A tryptophan set between prolines in a long loop was the most distinctive residue of this binding site, which also took in several β-strands and a methionine-rich N-terminus. The target was a DUF6916 domain-containing protein from Methylobacter tundripaludum, and its partner was an 89-residue minibinder.

Target sequence: MEMMAIDDFAPNKDKVYTAPLIDGSALELRLTAVEALPAVEKPGNWPQSLPFRDAPFRLTFVGPAEIRLADGMVSMLDGNGGVLQIGLAAFAQDENGIYYRATFN

Starting binder: QLLKNNFVYVAFFIKYLDDPDYNEAYNLEIPKEAFKKEFGKNYKKNLKEIAKILIPFFVELYFNPDKELKGKELYFIDEDGKEHKVKIR

Predicted complex (target, then binder):
């Protein structure tokens, strides 16, 4: 079983994911950036039984300005029948909408 | 096409109250067997201990390394939507 990696997302840049909301509506989130982050040394006190990601990355999504998601885990459909669980944090807003990002380390 | 069910998915959230543009979600995928072995029924306390290791490490590496974190409250949000504070020394 493999952890998510940047290559799972890089081909999907500019594609729209769908997040079902509690009220039954669906929120569209466009994947606008897929960024590699610098590799880092594992901390000496990292738990031995937990994996350490050697290729960290960050995703940025844009959603509509009318609905701001609170910080939290979001279930998203990727359009290929896959379901993702990703923690998202809103960090900016402009004329295109509200920007969210998720870091994977 | 089923969600991979061998993992527990956890996100840690980091904010600076004086910088509204710095809001980050750090995502972990923890194998269920490792989660059960390391954390058992006290997983919320154990996630706090993991956050104490991870959050200073992540912040130092990714942005704005000149931002002060000492004494600030950071947090994670569990599966029920409840915030859990983590203090960085």
């Amino acid at each position: 079983m493999e952890m998510m990696a940047i290559d799972d997302f890089a081909p999907n840049k500019d594609k729209v994911y769908t997040a079902p909301l509690i009220d039954g509506s669906a929120l569209e989130l466009r994947l606008t950036a897929v960024e590699a982050l610098p590799a880092v040394e594992k901390p000496g006190n990292w738990p031995q039984s937990l994996p350490f990601r050697d290729a960290p990355f960050r995703l940025t999504f844009v959603g509509p300005a009318e609905i701001r998601l609170a910080d939290g885990m979001v279930s998203m459909l990727d359009g290929n029948g896959g379901v993702l669980q990703i923690g998202l944090a809103a960090f900016a807003q402009d004329e295109n909408g509200i920007y969210y990002r998720a870091t994977f380390n | 096409q089923l969600l991979k069910n061998n993992f527990v998915y956890v996100a840690f959230f980091i904010k600076y109250l004086d910088d509204p543009d710095y809001n980050e979600a750090y995502n972990l995928e923890i194998p269920k067997e490792a989660f059960k072995k390391e954390f058992g029924k006290n997983y919320k306390k154990n996630l706090k201990e993991i956050a104490k290791i991870l959050i200073p490490f992540f912040v130092e590496l990714y942005f704005n390394p000149d931002k002060e974190l000492k004494g600030k409250e950071l947090y994670f949000i569990d599966e029920d939507g409840k915030e859990h504070k983590v203090k960085i020394r």

All structures and binding effects described here were computed, and none was measured. Each mutant was compared with its parent, the best design up to that point.

The change E29→D, in the binder's second strand, ranked lower. Glutamate had rested against target M3 and M4, hydrogen-bonded to the M4 backbone and formed a salt bridge with R53. With aspartate, the binder could not be placed reliably. Aspartate has the same charge but is one methylene shorter, so reach probably mattered here.

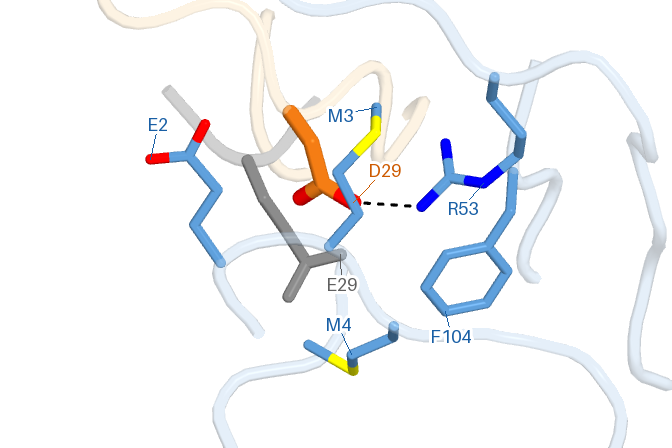
E29→D with target E2, M3, M4, R53 and F104, showing the old side chain in gray, the new one in orange and target residues in blue. Here and below, any dashes link polar atoms that lie close in one sampled model; the text counts only contacts that most of the models share.

L3→S, in the binder's N-terminal loop, left the ranking essentially unchanged. Neither leucine nor serine kept a lasting contact with the target, so there was apparently little to lose.

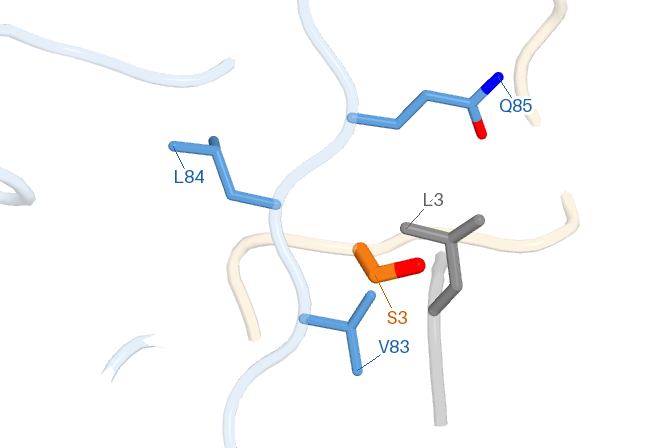
L3→S with target V83, L84 and Q85.

With Y62→D in the second helix, predicted affinity stayed about level. The tyrosine had lain against target L37 and N105 and hydrogen-bonded to the latter, whereas aspartate only grazed N105. Despite appearances, the ring's contacts seemed dispensable.

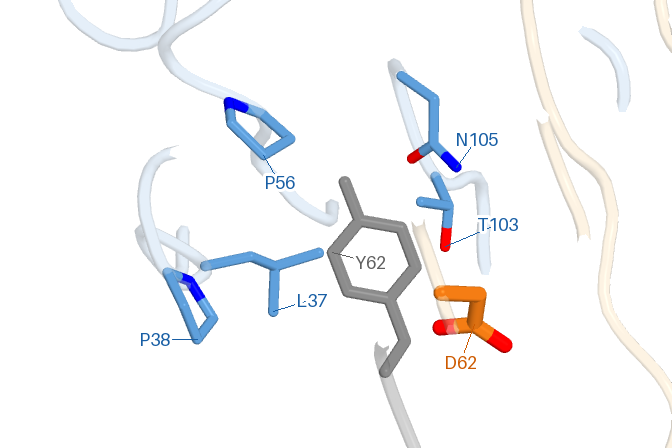
Y62→D with target L37, P38, P56, T103 and N105.

I53→R, in the same helix, also ranked alongside the parent. Isoleucine had only brushed target N45 and P47, and arginine found no regular partner. The starting design remained the parent.

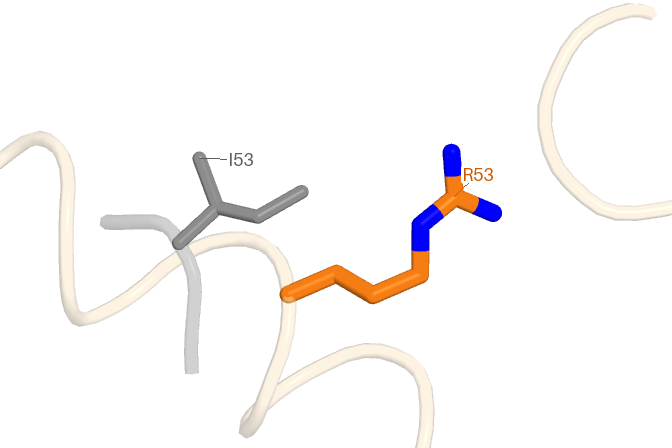
I53→R, with the old binder superimposed on the new pose and no target residue near enough to draw.

The first-strand change F13→Y was expected to enhance affinity. Phenylalanine had sat against target D71, G72, G87 and A89. Tyrosine kept these neighbors, added L88, and hydrogen-bonded to the backbone of G72 and L88. Glycines leave the main chain accessible, which likely suited a ring tipped with a hydroxyl. Elsewhere, binder L2 and L3 settled against target G82, V83 and Q85, although the salt bridge from binder E29 lapsed. This mutant became the parent.

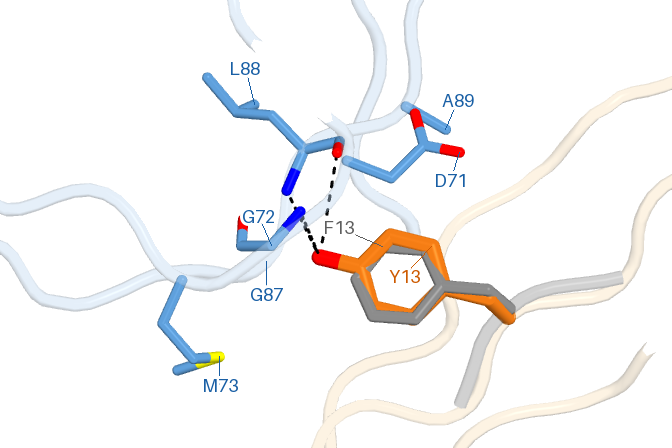
F13→Y with target D71, G72, M73, G87, L88 and A89.

A11→N, in the same strand, ranked below the new parent. Alanine had lightly touched target M73 and G87. Asparagine pressed more fully on M73, but binder Y13 lost its hydrogen bond to target L88, and binder L2 and L3 lost contacts too. The larger, polar side chain may have disturbed the fit around the nearby tyrosine.

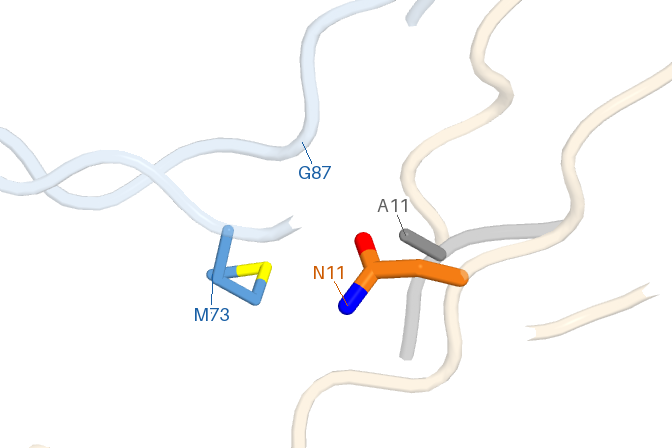
A11→N with target M73 and G87.

The double mutant Q1→K/F7→M made no appreciable difference to the ranking. In the N-terminal loop, glutamine had contacted target M4 and D8, while lysine merely skimmed G82. In the first strand, phenylalanine had leaned on target M1, while methionine just reached E2 and M3. Binder Y13 traded its hydrogen bond to target L88 for one to M73, and the E29 salt bridge returned, so gains may have offset losses.

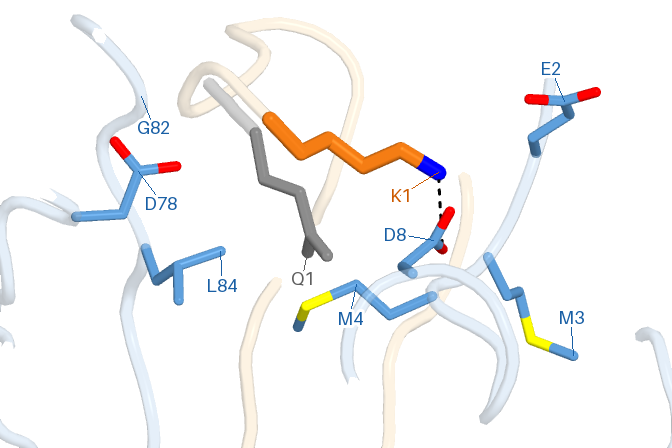
Q1→K with target E2, M3, M4, D8, D78, G82 and L84.

A reduction in affinity was predicted for A25→Y in the second strand. Alanine had fitted against target G87 and L88 while its backbone paired with that of T103. Tyrosine lay across D71, G72, G87 and A89, and the pairing disappeared. The ring was probably too bulky for such close strands, and it reached into the patch already used by binder Y13.

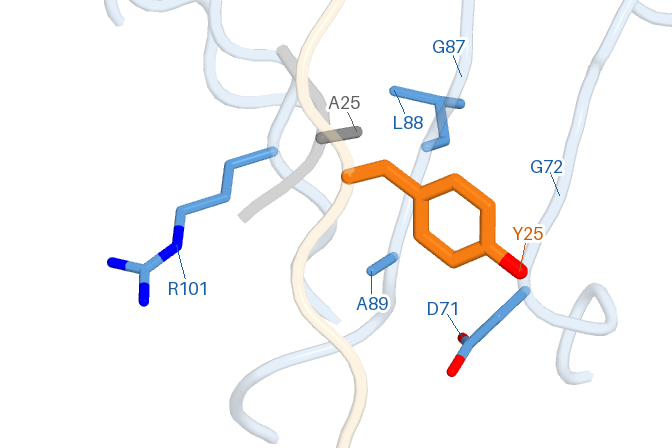
A25→Y with target D71, G72, G87, L88, A89 and R101.

L54→R/Y75→I ranked lower. Leucine, in the second helix, had scarcely met target L50, while tyrosine, in the third strand, had covered G72 and M73. Neither replacement held a contact, and binder N27 lost its backbone pairing with target N105. Removing the ring was a plausible cause, but the two changes were not tested separately.

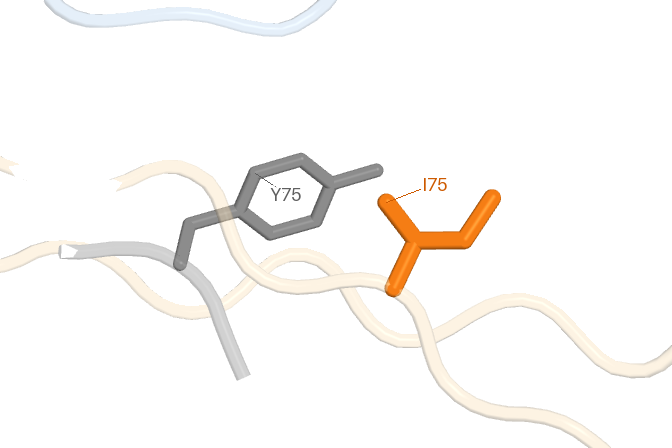
Y75→I, with the old binder superimposed on the new pose and no target residue near enough to draw.

K72→F, in the third strand, ranked far higher. Neither side chain engaged the target consistently. Elsewhere, binder F7, N23 and L28 gained contacts with target E2, A89 and W46, respectively, while binder L2 and L3 let go. These shifts did not explain so large a gain, though an effect on the binder's own fold was possible. The change was carried forward with F13→Y.

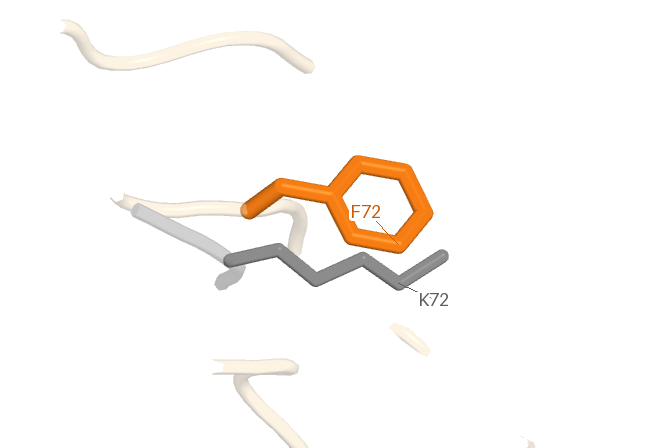
K72→F, with no target residue near enough to draw.

The second-helix mutant F57→Y was roughly level with this parent. Both rings nestled against P43, N45, W46 and P47 of the target's tryptophan loop, where prolines offer good surfaces for an aromatic side chain. The hydroxyl added a hydrogen bond to the N45 backbone without evident benefit, and the mutant was not kept.

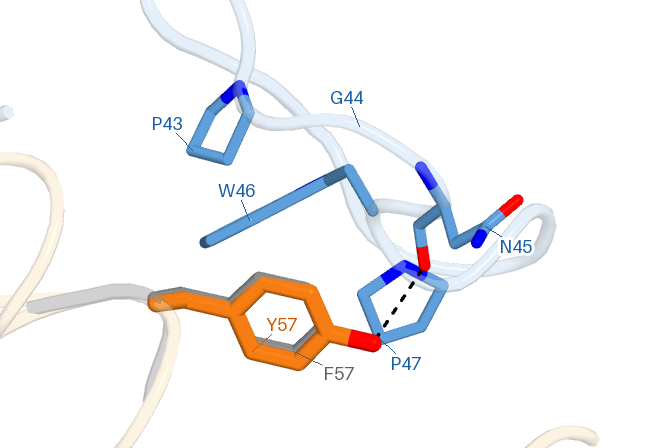
F57→Y with target P43, G44, N45, W46 and P47.

Little change in affinity was expected from F39→I in the first helix. Phenylalanine's contact with target L50 vanished, and binder N23 lost its hold on target A89 and A90. New interactions may have compensated, including binder Y9 against target I86 and F104 and a salt bridge from binder D21 to target R68.

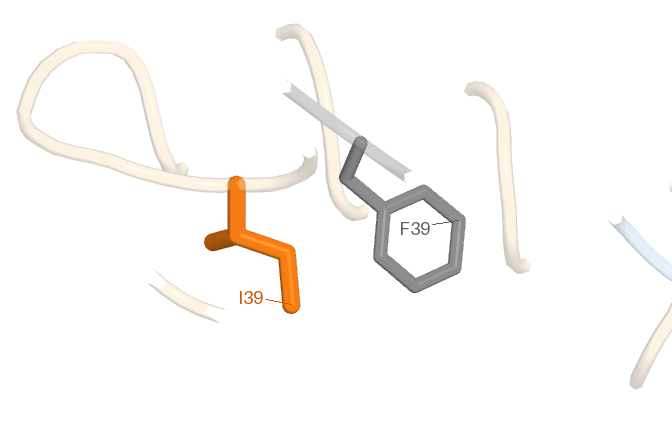
F39→I, with the old binder superimposed on the new pose and no target residue near enough to draw.

L3→D left the ranking much as it was. Leucine had been only at the fringe of target G81 and V83, and aspartate made no persistent contact. Like the earlier serine, it suggested a tolerant loop position.

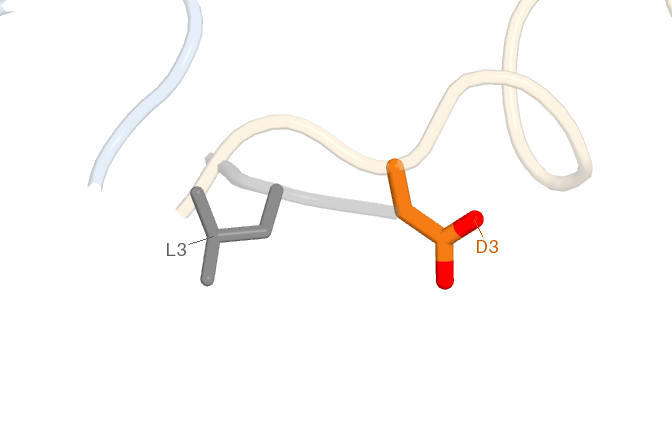
L3→D, with the old binder superimposed on the new pose and no target residue near enough to draw.

Together, F12→Y/F57→Y ranked higher. In the first strand, F12 had lacked a stable partner, but Y12 hydrogen-bonded to target N105. Y57 again kept the loop contacts and bonded to the N45 backbone. Binder L28 switched from target W46 to N105, binder E60 bonded to the backbone of target G44, and binder Y62 gave up its bond to N105. Since F57→Y alone had been neutral in the same parent, the gain probably required Y12, either by itself or in concert with Y57. Both changes entered the parent.

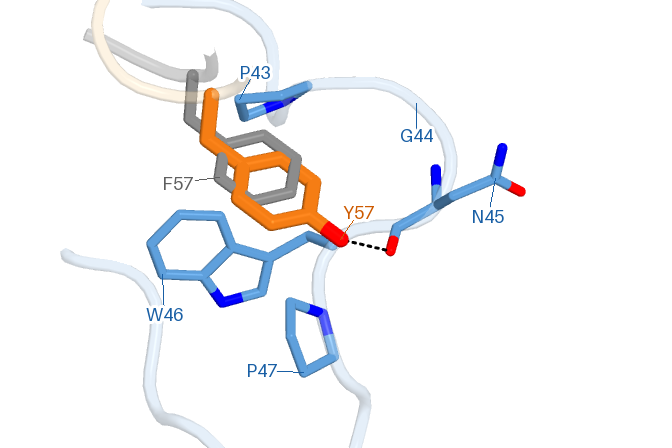
F57→Y in the double mutant, with target P43, G44, N45, W46 and P47.

E83→N, in the fourth strand, had no clear effect on rank. Glutamate had rested on target M73 and hydrogen-bonded to its backbone, whereas the shorter asparagine hardly reached it. That interaction evidently contributed little.

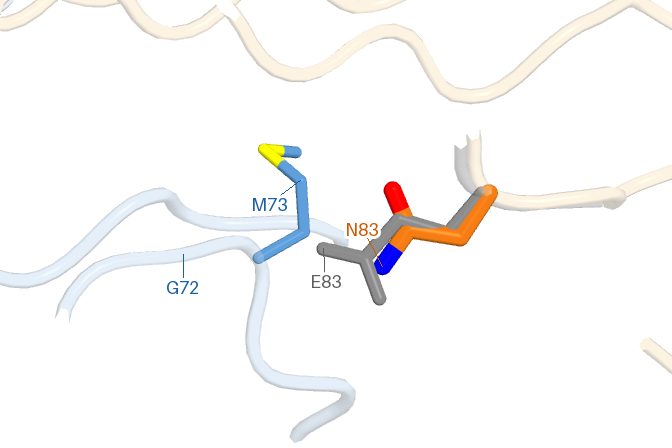
E83→N with target G72 and M73.

The second-strand pair L28→E/E29→D was expected to reduce affinity greatly. Leucine's contact with target N105 was lost, as were glutamate's interactions with M3, M4 and R53, and neither new residue found a partner. The binder shifted, breaking the hydrogen bonds from its Y12 to target N105 and its Y13 to target G72. E29→D had already been unfavorable alone. A charge at position 28 may have added to the damage, but its share was not isolated.

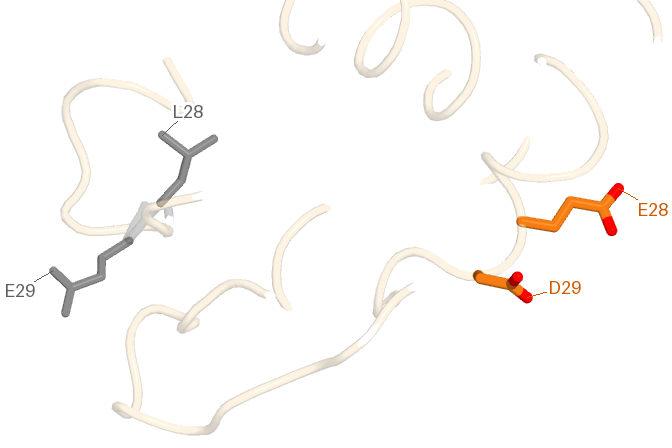
L28→E/E29→D, with the old binder superimposed on the new pose and no target residue near enough to draw.

The best design overall carried F12→Y/F13→Y/F57→Y/K72→F. It ranked far above the starting binder, and its interface was predicted with confidence.

Final binder: QLLKNNFVYVAYYIKYLDDPDYNEAYNLEIPKEAFKKEFGKNYKKNLKEIAKILIPYFVELYFNPDKELKGFELYFIDEDGKEHKVKIR

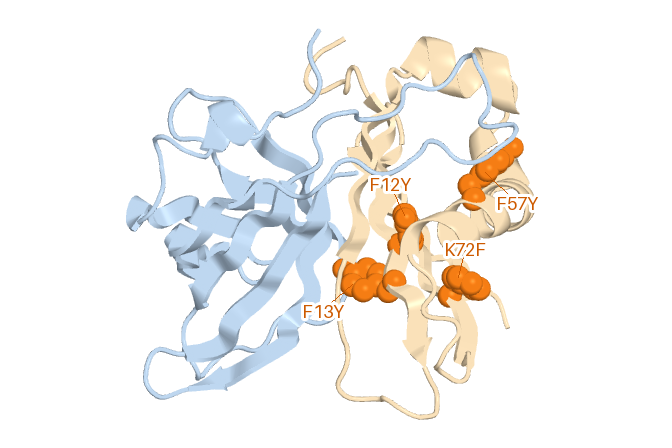
The final complex, with the target in pale blue, the binder in pale orange and side chains that differ from the start as orange spheres.

Against this target, the predictions favored a binder strand paired closely with target T103 and N105 through positions 25 and 27, with a small side chain at 25 and a glutamate at 29 long enough to reach target M4 and R53. They favored tyrosine at binder position 13, bonding to the backbone of target G72 and L88, and probably at 12, facing target N105. Either phenylalanine or tyrosine at 57 suited the target's W46 loop. Phenylalanine at binder position 72 was strongly preferred to lysine, for reasons the contacts did not reveal, while binder positions 3, 39, 53, 62 and 83 tolerated the replacements tried. The changes to avoid were added bulk at 11 or 25 and a shorter acid at 29 and, less certainly, a charge at 28 or 54 or loss of the ring at 75.